# Shaping a minibinder for the Streptococcus suis protein SSU05_1260

Our target is the UPF0342 protein SSU05_1260 from Streptococcus suis: MSTNIYDIANELERAIRNLPEYKAVEAVKVSVEGNSEAKEILESYISFQKEIQSKLQAGEIPTEADQKKMLDFNKKVQGNPLLTEYFSKQQQLGTYVADLERIIFKPLNELL

We start from this 64-residue minibinder: RSIALIFTRRSRERTLRYGFDVFNAHVNSKEGSEEHRALRAELLALAREERALEELEKALERMD

Computed backbone of the complex, before any changes:
């Protein structure tokens, strides 16, 4: 067999970059970065998500203030068409990539 | 790195991502409802699971 697993991996990378779902995220990301309001909301949301995940990792439950902050973000995102599109396209790409991840890791899981 | 360690680290990442989704769902559920209580309980269970996975990861690292 002359097939090189790294050549196959590189082909997969190129195929992912050519996915309509990938190109959709790429395009909407540019639009968000070019809109200061959307960009600021997204950056704050990502920071907040990391903060909550860090609390969970420490065994902590998000506070009442955290819950109010989450509600505020949900409202801001719902009121921003660029962010609504951004999260929608991210979810579509994420679903595709999750399927690929499952396939790639299946043989490793079978060795456990 | 062992395969078990790789999967444990991936499980921790998935638990944290899912934990954020459960938190968001809890926030959006009606206060006082059975769903609201169930989502809070699930969040607590995920926090405990994350701690258990952390201990498992530490144990696996000592074997490697």
């Amino acid at each position: 067999m002359s097939t090189n697993i790294y050549d196959i991996a590189n082909e997969l990378e190129r195929a992912i970059r050519n996915l309509p779902e990938y190109k959709a995220v790429e395009a909407v990301k540019v639009s968000v970065e070019g809109n200061s309001e959307a960009k600021e909301i997204l950056e704050s949301y990502i920071s907040f998500q990391k903060e909550i995940q860090s609390k969970l990792q420490a065994g902590e439950i998000p506070t009442e203030a955290d819950q109010k902050k989450m509600l505020d973000f949900n409202k801001k995102v719902q009121g921003n068409p660029l962010l609504t599109e951004y999260f929608s396209k991210q979810q579509q790409l994420g679903t595709y990539v999750a399927d690929l991840e499952r396939i790639i890791f299946k043989p490793l899981n079978e060795l456990l | 790195r062992s395969i078990a360690l790789i999967f444990t680290r991936r499980s921790r990442e998935r638990t944290l991502r899912y934990g954020f989704d459960v938190f968001n769902a809890h926030v959006n559920s009606k206060e006082g409802s059975e769903e609201h209580r169930a989502l809070r309980a699930e969040l607590l269970a995920l926090a405990r699971e994350e701690r258990a996975l952390e201990e498992l990861e530490k144990a696996l690292e000592r074997m490697d």

Every structure and binding outcome here is a computed prediction, with no measurement behind it.

The site has three parts. In the middle, F20 and F23 on the binder's first helix meet a largely hydrophobic target surface around F48, I52 and M70. Beside it, the binder's second helix covers target L56 to P62, where a helix runs into a loop. Finally, the binder's N-terminal end lies along the target's C-terminal stretch, E101 to L112. Each trial alters the best design so far, which we call the working design.

## Along the binder's first helix

Trial 1 makes two changes, I3→F and V27→T. Binder I3 touches target L108, L111 and L112, while V27 rests against Q67, M70 and L71. The pair is predicted to be tolerated, with no real gain, so we keep the starting design. F3 loses L112, and T27 keeps valine's neighbours, probably because the two side chains have similar shapes.

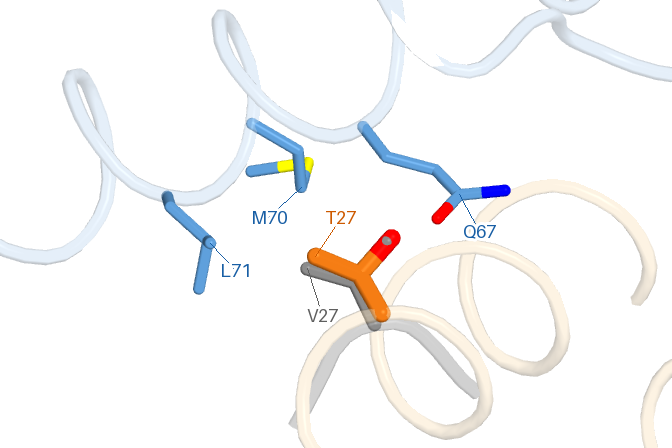
V27→T beside target Q67, M70 and L71, with the old side chain in gray, the new one in orange and target residues in blue. Only one of the repeated predictions is pictured each time, with dashes for its possible hydrogen bonds; the text goes by what most predictions agree on, which may be fewer bonds.

Trial 2 is a single change, F20→S, replacing a ring that lies against target Y45, Q49, I52 and M70. Predicted affinity falls sharply, and F20 stays. The serine forms a hydrogen bond to target Q53, but the bonds from binder L16 to Q53 and from binder N28 to N74 disappear. A small polar group presumably cannot replace the broad hydrophobic contact of the ring.

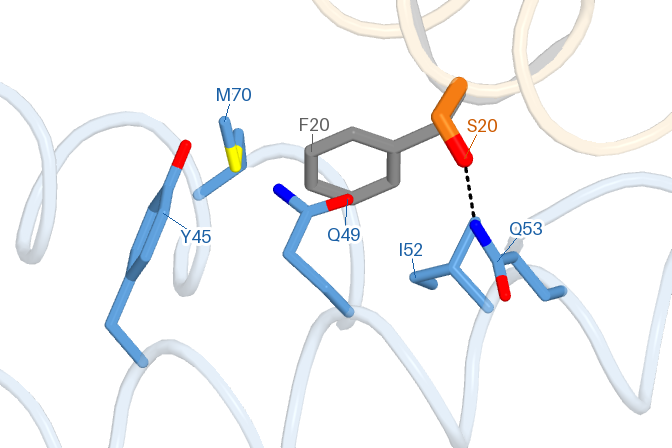
F20→S among target Y45, Q49, I52, Q53 and M70.

Trial 3 combines A4→I, F7→T and R40→V. Binder F7 contacts target F105, L108, N109 and L112, while A4 only grazes L112 and R40 only grazes I61. The variant ranks slightly lower and is set aside. I4 reaches L112, but T7 keeps only F105 and L112, and the salt bridge to target E101 passes from binder R10 to R14. We cannot assign the small cost to any one change.

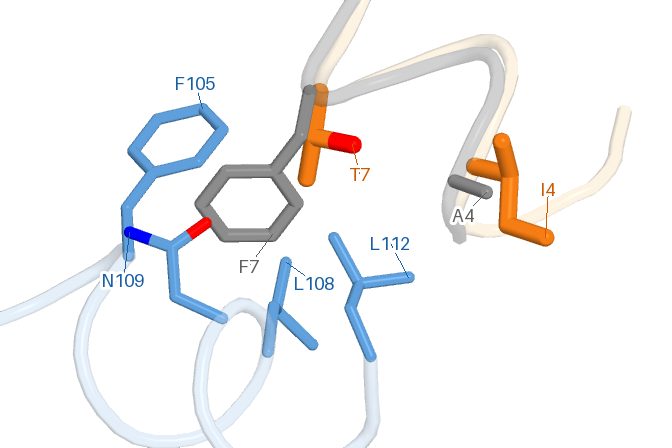
F7→T and A4→I near target F105, L108, N109 and L112.

Trial 4 pairs R10→F with F20→G. Binder R10 forms that salt bridge with E101 and touches F105, and F20 occupies the central surface. This variant is expected to be a much weaker binder, so we drop it. The binder shifts on the target, with F10 now against target L93, G94 and V97, and G20 making almost no contact. Given trial 2, losing the ring is a likely cause, though the missing salt bridge may contribute.

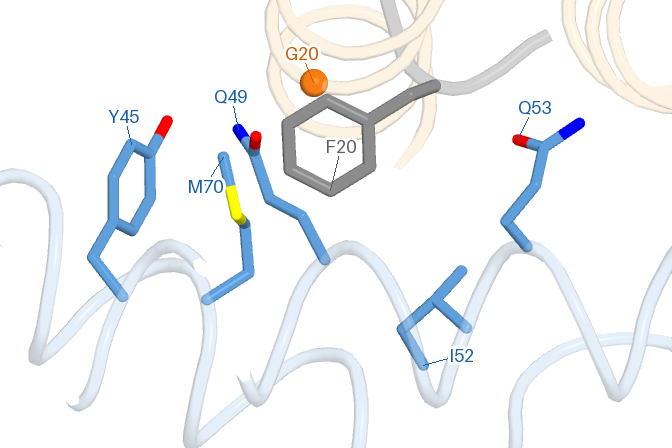
F20→G with target Y45, Q49, I52, Q53 and M70.

## Around target Q57

Trial 5 brings R12→K, R51→K and E54→H. All three original residues brush target Q57, and R51 also skims A58 and G59. Predicted affinity rises slightly, and this becomes the working design. K12 now hydrogen-bonds to Q57, H54 leans on it, and K51 settles against A58 and G59. A closer fit around the end of this target helix may explain the gain, which belongs to the changes as a group.

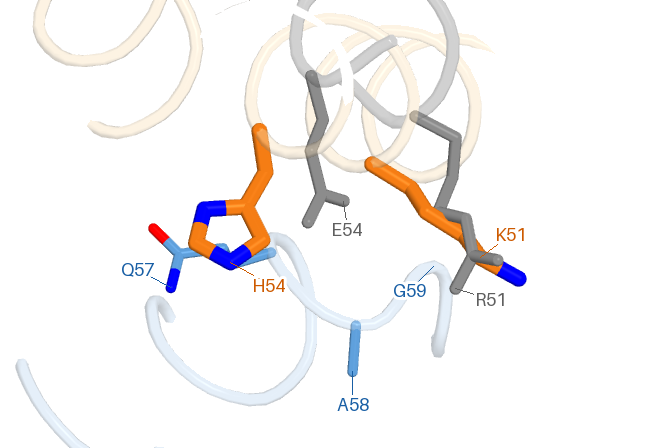
R51→K and E54→H beside target Q57, A58 and G59.

In trial 6 we have R10→H, L16→Y and E50→W. Binder R10 engages target E101 and F105, L16 touches Q53, and E50 lies against L56 and Q57. The combination is predicted to be severely damaging and is not kept. H10 trades the salt bridge for a hydrogen bond, Y16 hydrogen-bonds to Q53, and W50 retains only Q57. Binder F7 also loses F105 and L108, although R17 gains a salt bridge to E101. The bulkier side chains may disturb how the helices sit, despite the new polar contacts.

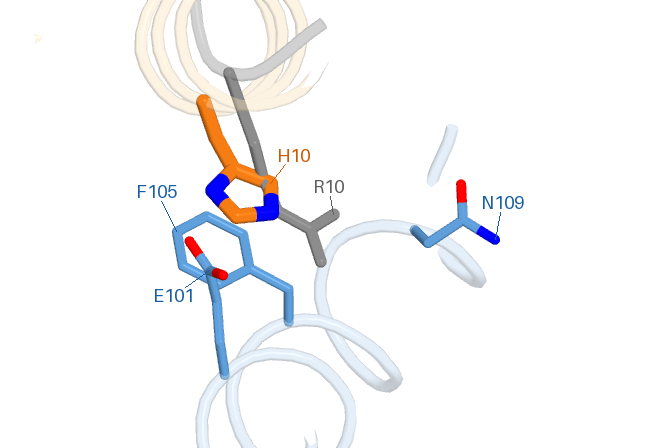
R10→H near target E101, F105 and N109.

Trial 7 makes only E50→A, shortening the glutamate that lies against target L56 and Q57. It ranks higher, and we carry it forward. The alanine hardly reaches either residue, but binder K12 closes in on Q57, and L16 now contacts both. Removing a longer, charged side chain probably lets its neighbours approach the target, and it may also spare the cost of partly burying a charge.

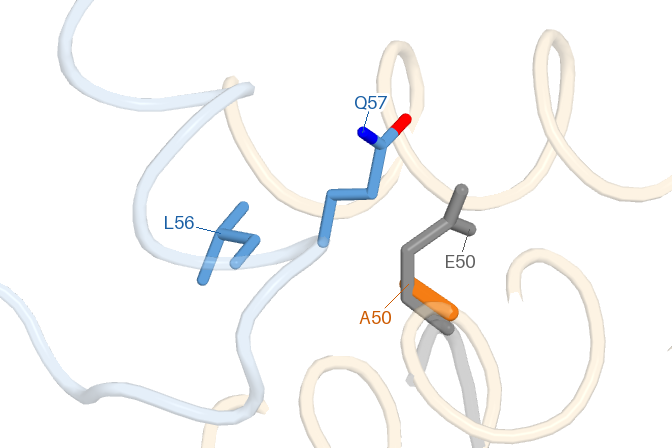
E50→A next to target L56 and Q57.

## The target's C-terminal stretch and the loop at I61

Trial 8 introduces F7→M, R17→N and V27→A. Binder F7 lies on the target patch from F105 to L112, R17 grazes Q53, and V27 meets Q67, M70 and L71. Predicted affinity holds about level, so the working design stands. M7 keeps the ring's partners and N17 hydrogen-bonds to Q53. However, A27 loses L71, binder N28 loses its bond to N74, and binder E31 comes near the like-charged target E64. Gains and losses may cancel.

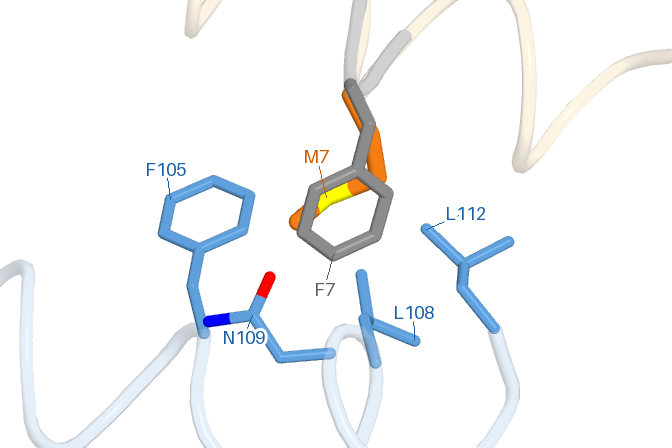
F7→M against target F105, L108, N109 and L112.

Trial 9 joins F7→M to N24→D and L44→E. Binder F7 starts on the same patch, N24 touches target M70 and hydrogen-bonds to N74, and L44 touches I61. The ranking is essentially unchanged, and nothing is adopted. M7 lets go of N109, while D24 and E44 preserve the old contacts. Both positions may be exposed enough to accommodate a charge.

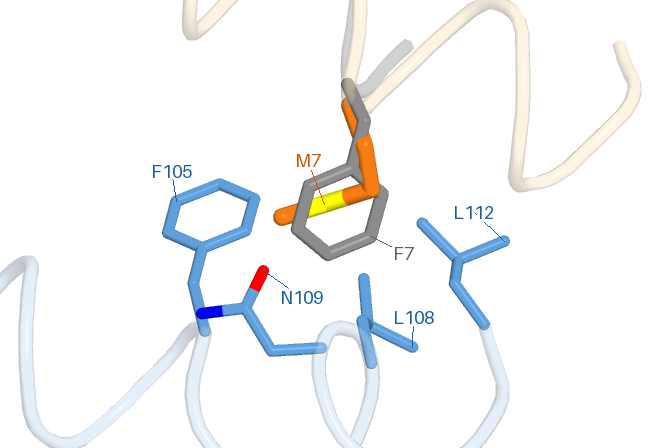
F7→M with target F105, L108, N109 and L112 alongside.

Trial 10 changes the second helix with L43→N, L44→I and K51→Y. Binder L43 contacts target L56, I61 and P62, L44 contacts I61, and K51 contacts A58 and G59. These changes are predicted to be tolerated but bring no advantage, and we leave them behind. N43 largely withdraws, I44 holds on to I61, and Y51 adds Q57. The tyrosine may offset the lost leucine, or these contacts may simply count for little.

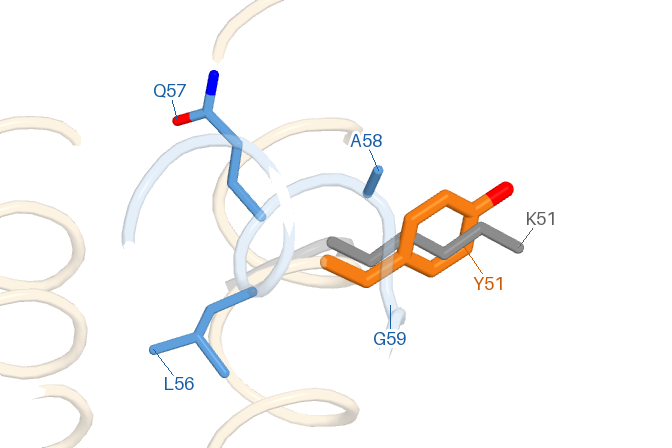
K51→Y beside target L56, Q57, A58 and G59.

Trial 11 takes F7→M and R17→N alone, with F7 again on the C-terminal patch and R17 just reaching target Q53. The pair is predicted to be slightly advantageous and enters the working design. M7 touches F105, L108 and L112, and N17 forms its hydrogen bond to Q53. That bond is a plausible source of the gain, though neither change is tested singly. The comparison with trial 8 suggests that V27→A carries a small cost.

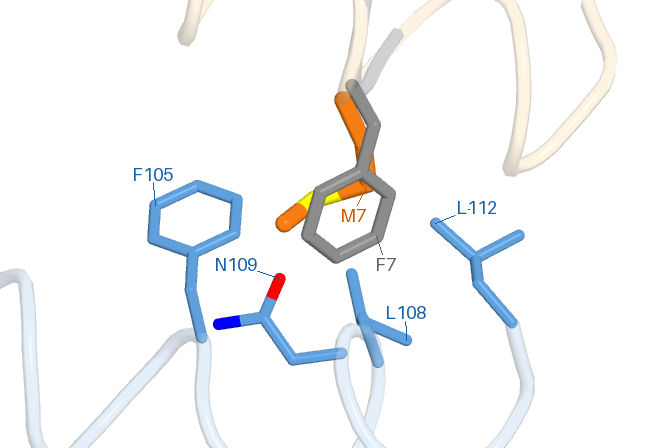
F7→M facing target F105, L108, N109 and L112.

Trial 12 is M7→D, putting an acid where methionine touches target F105, L108 and L112. The variant ranks about the same, and M7 remains. D7 keeps only L112, while binder I6 picks up F105. That neighbour may compensate, and position 7 seems less demanding than its hydrophobic surroundings suggest.

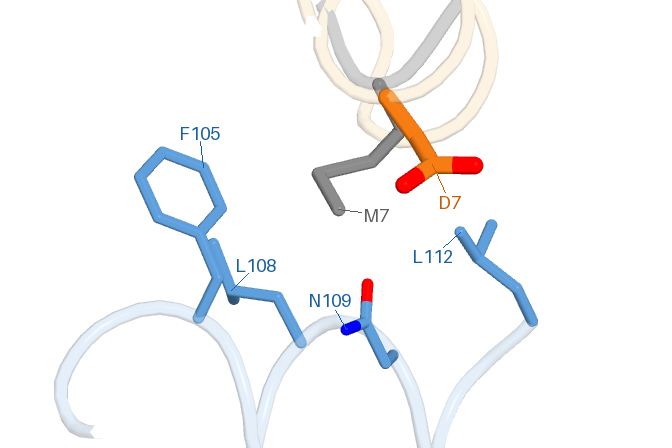
M7→D near target F105, L108, N109 and L112.

## The central surface and its rim

Trial 13 couples M7→T with F20→Q. Binder M7 has the contacts we just saw, and F20 now lies against target Y45, F48, Q49, I52 and M70. The result is expected to be a weaker binder, and we discard it. T7 retains only L112, and Q20 loses Y45, F48 and M70. Since a similar loss at position 7 is tolerated in trial 12, the missing ring is the likelier cause.

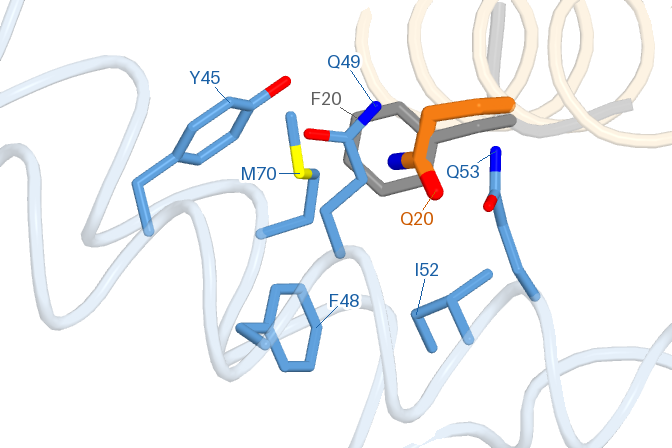
F20→Q among target Y45, F48, Q49, I52, Q53 and M70.

Trial 14 makes A47→T and K51→E. Binder A47 touches target L56 and G59, and K51 touches A58 and G59. Predicted affinity scarcely moves, leaving the working design in place. T47 adds I61 and E51 keeps the lysine's contacts, while binder L16 and L43 lose target L56. The charge at position 51 appears to matter little.

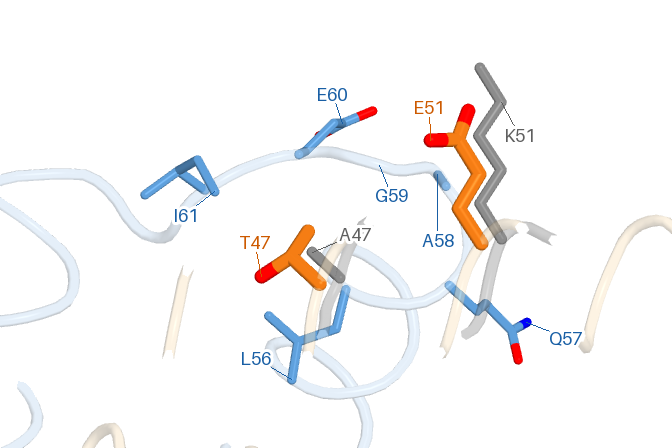
A47→T and K51→E along target L56 to I61.

## The whole interface

The best design overall comes from trial 11. It carries F7→M, R12→K, R17→N, E50→A, R51→K and E54→H, and it ranks far higher than the start.

Here is its sequence: RSIALIMTRRSKERTLNYGFDVFNAHVNSKEGSEEHRALRAELLALAREAKALHELEKALERMD

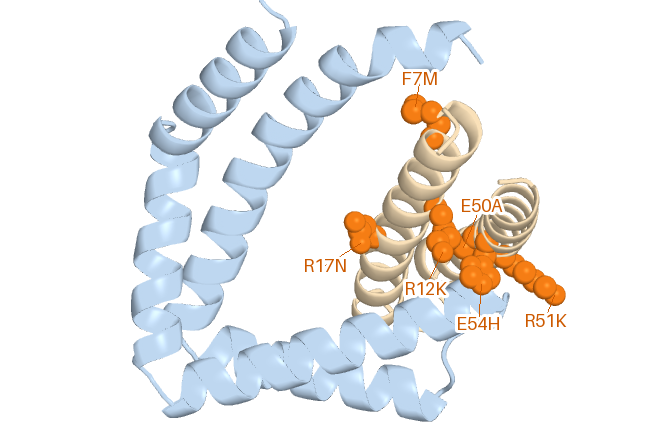
The final complex, with the target in pale blue, the binder in pale orange and side chains that differ from the start as orange spheres.

So what does this target want? Most clearly, the predictions favor a large hydrophobic side chain at binder position 20, where phenylalanine covers the surface around target Y45, I52 and M70. Binder F23 shares that surface, though no trial changes it. Near target L56 and Q57, they favor a small residue, alanine, at position 50, with L16 close by. Smaller gains come with K12, K51 and H54 together, and with M7 and N17 together.

Keeping arginine at binder position 10, opposite target E101, looks prudent, although its replacements always come with other changes. Positions 7, 24, 43, 44, 47 and 51 appear more forgiving. The predictions argue against small or polar residues at position 20, against glutamate at position 50, and against the combination of H10, Y16 and W50.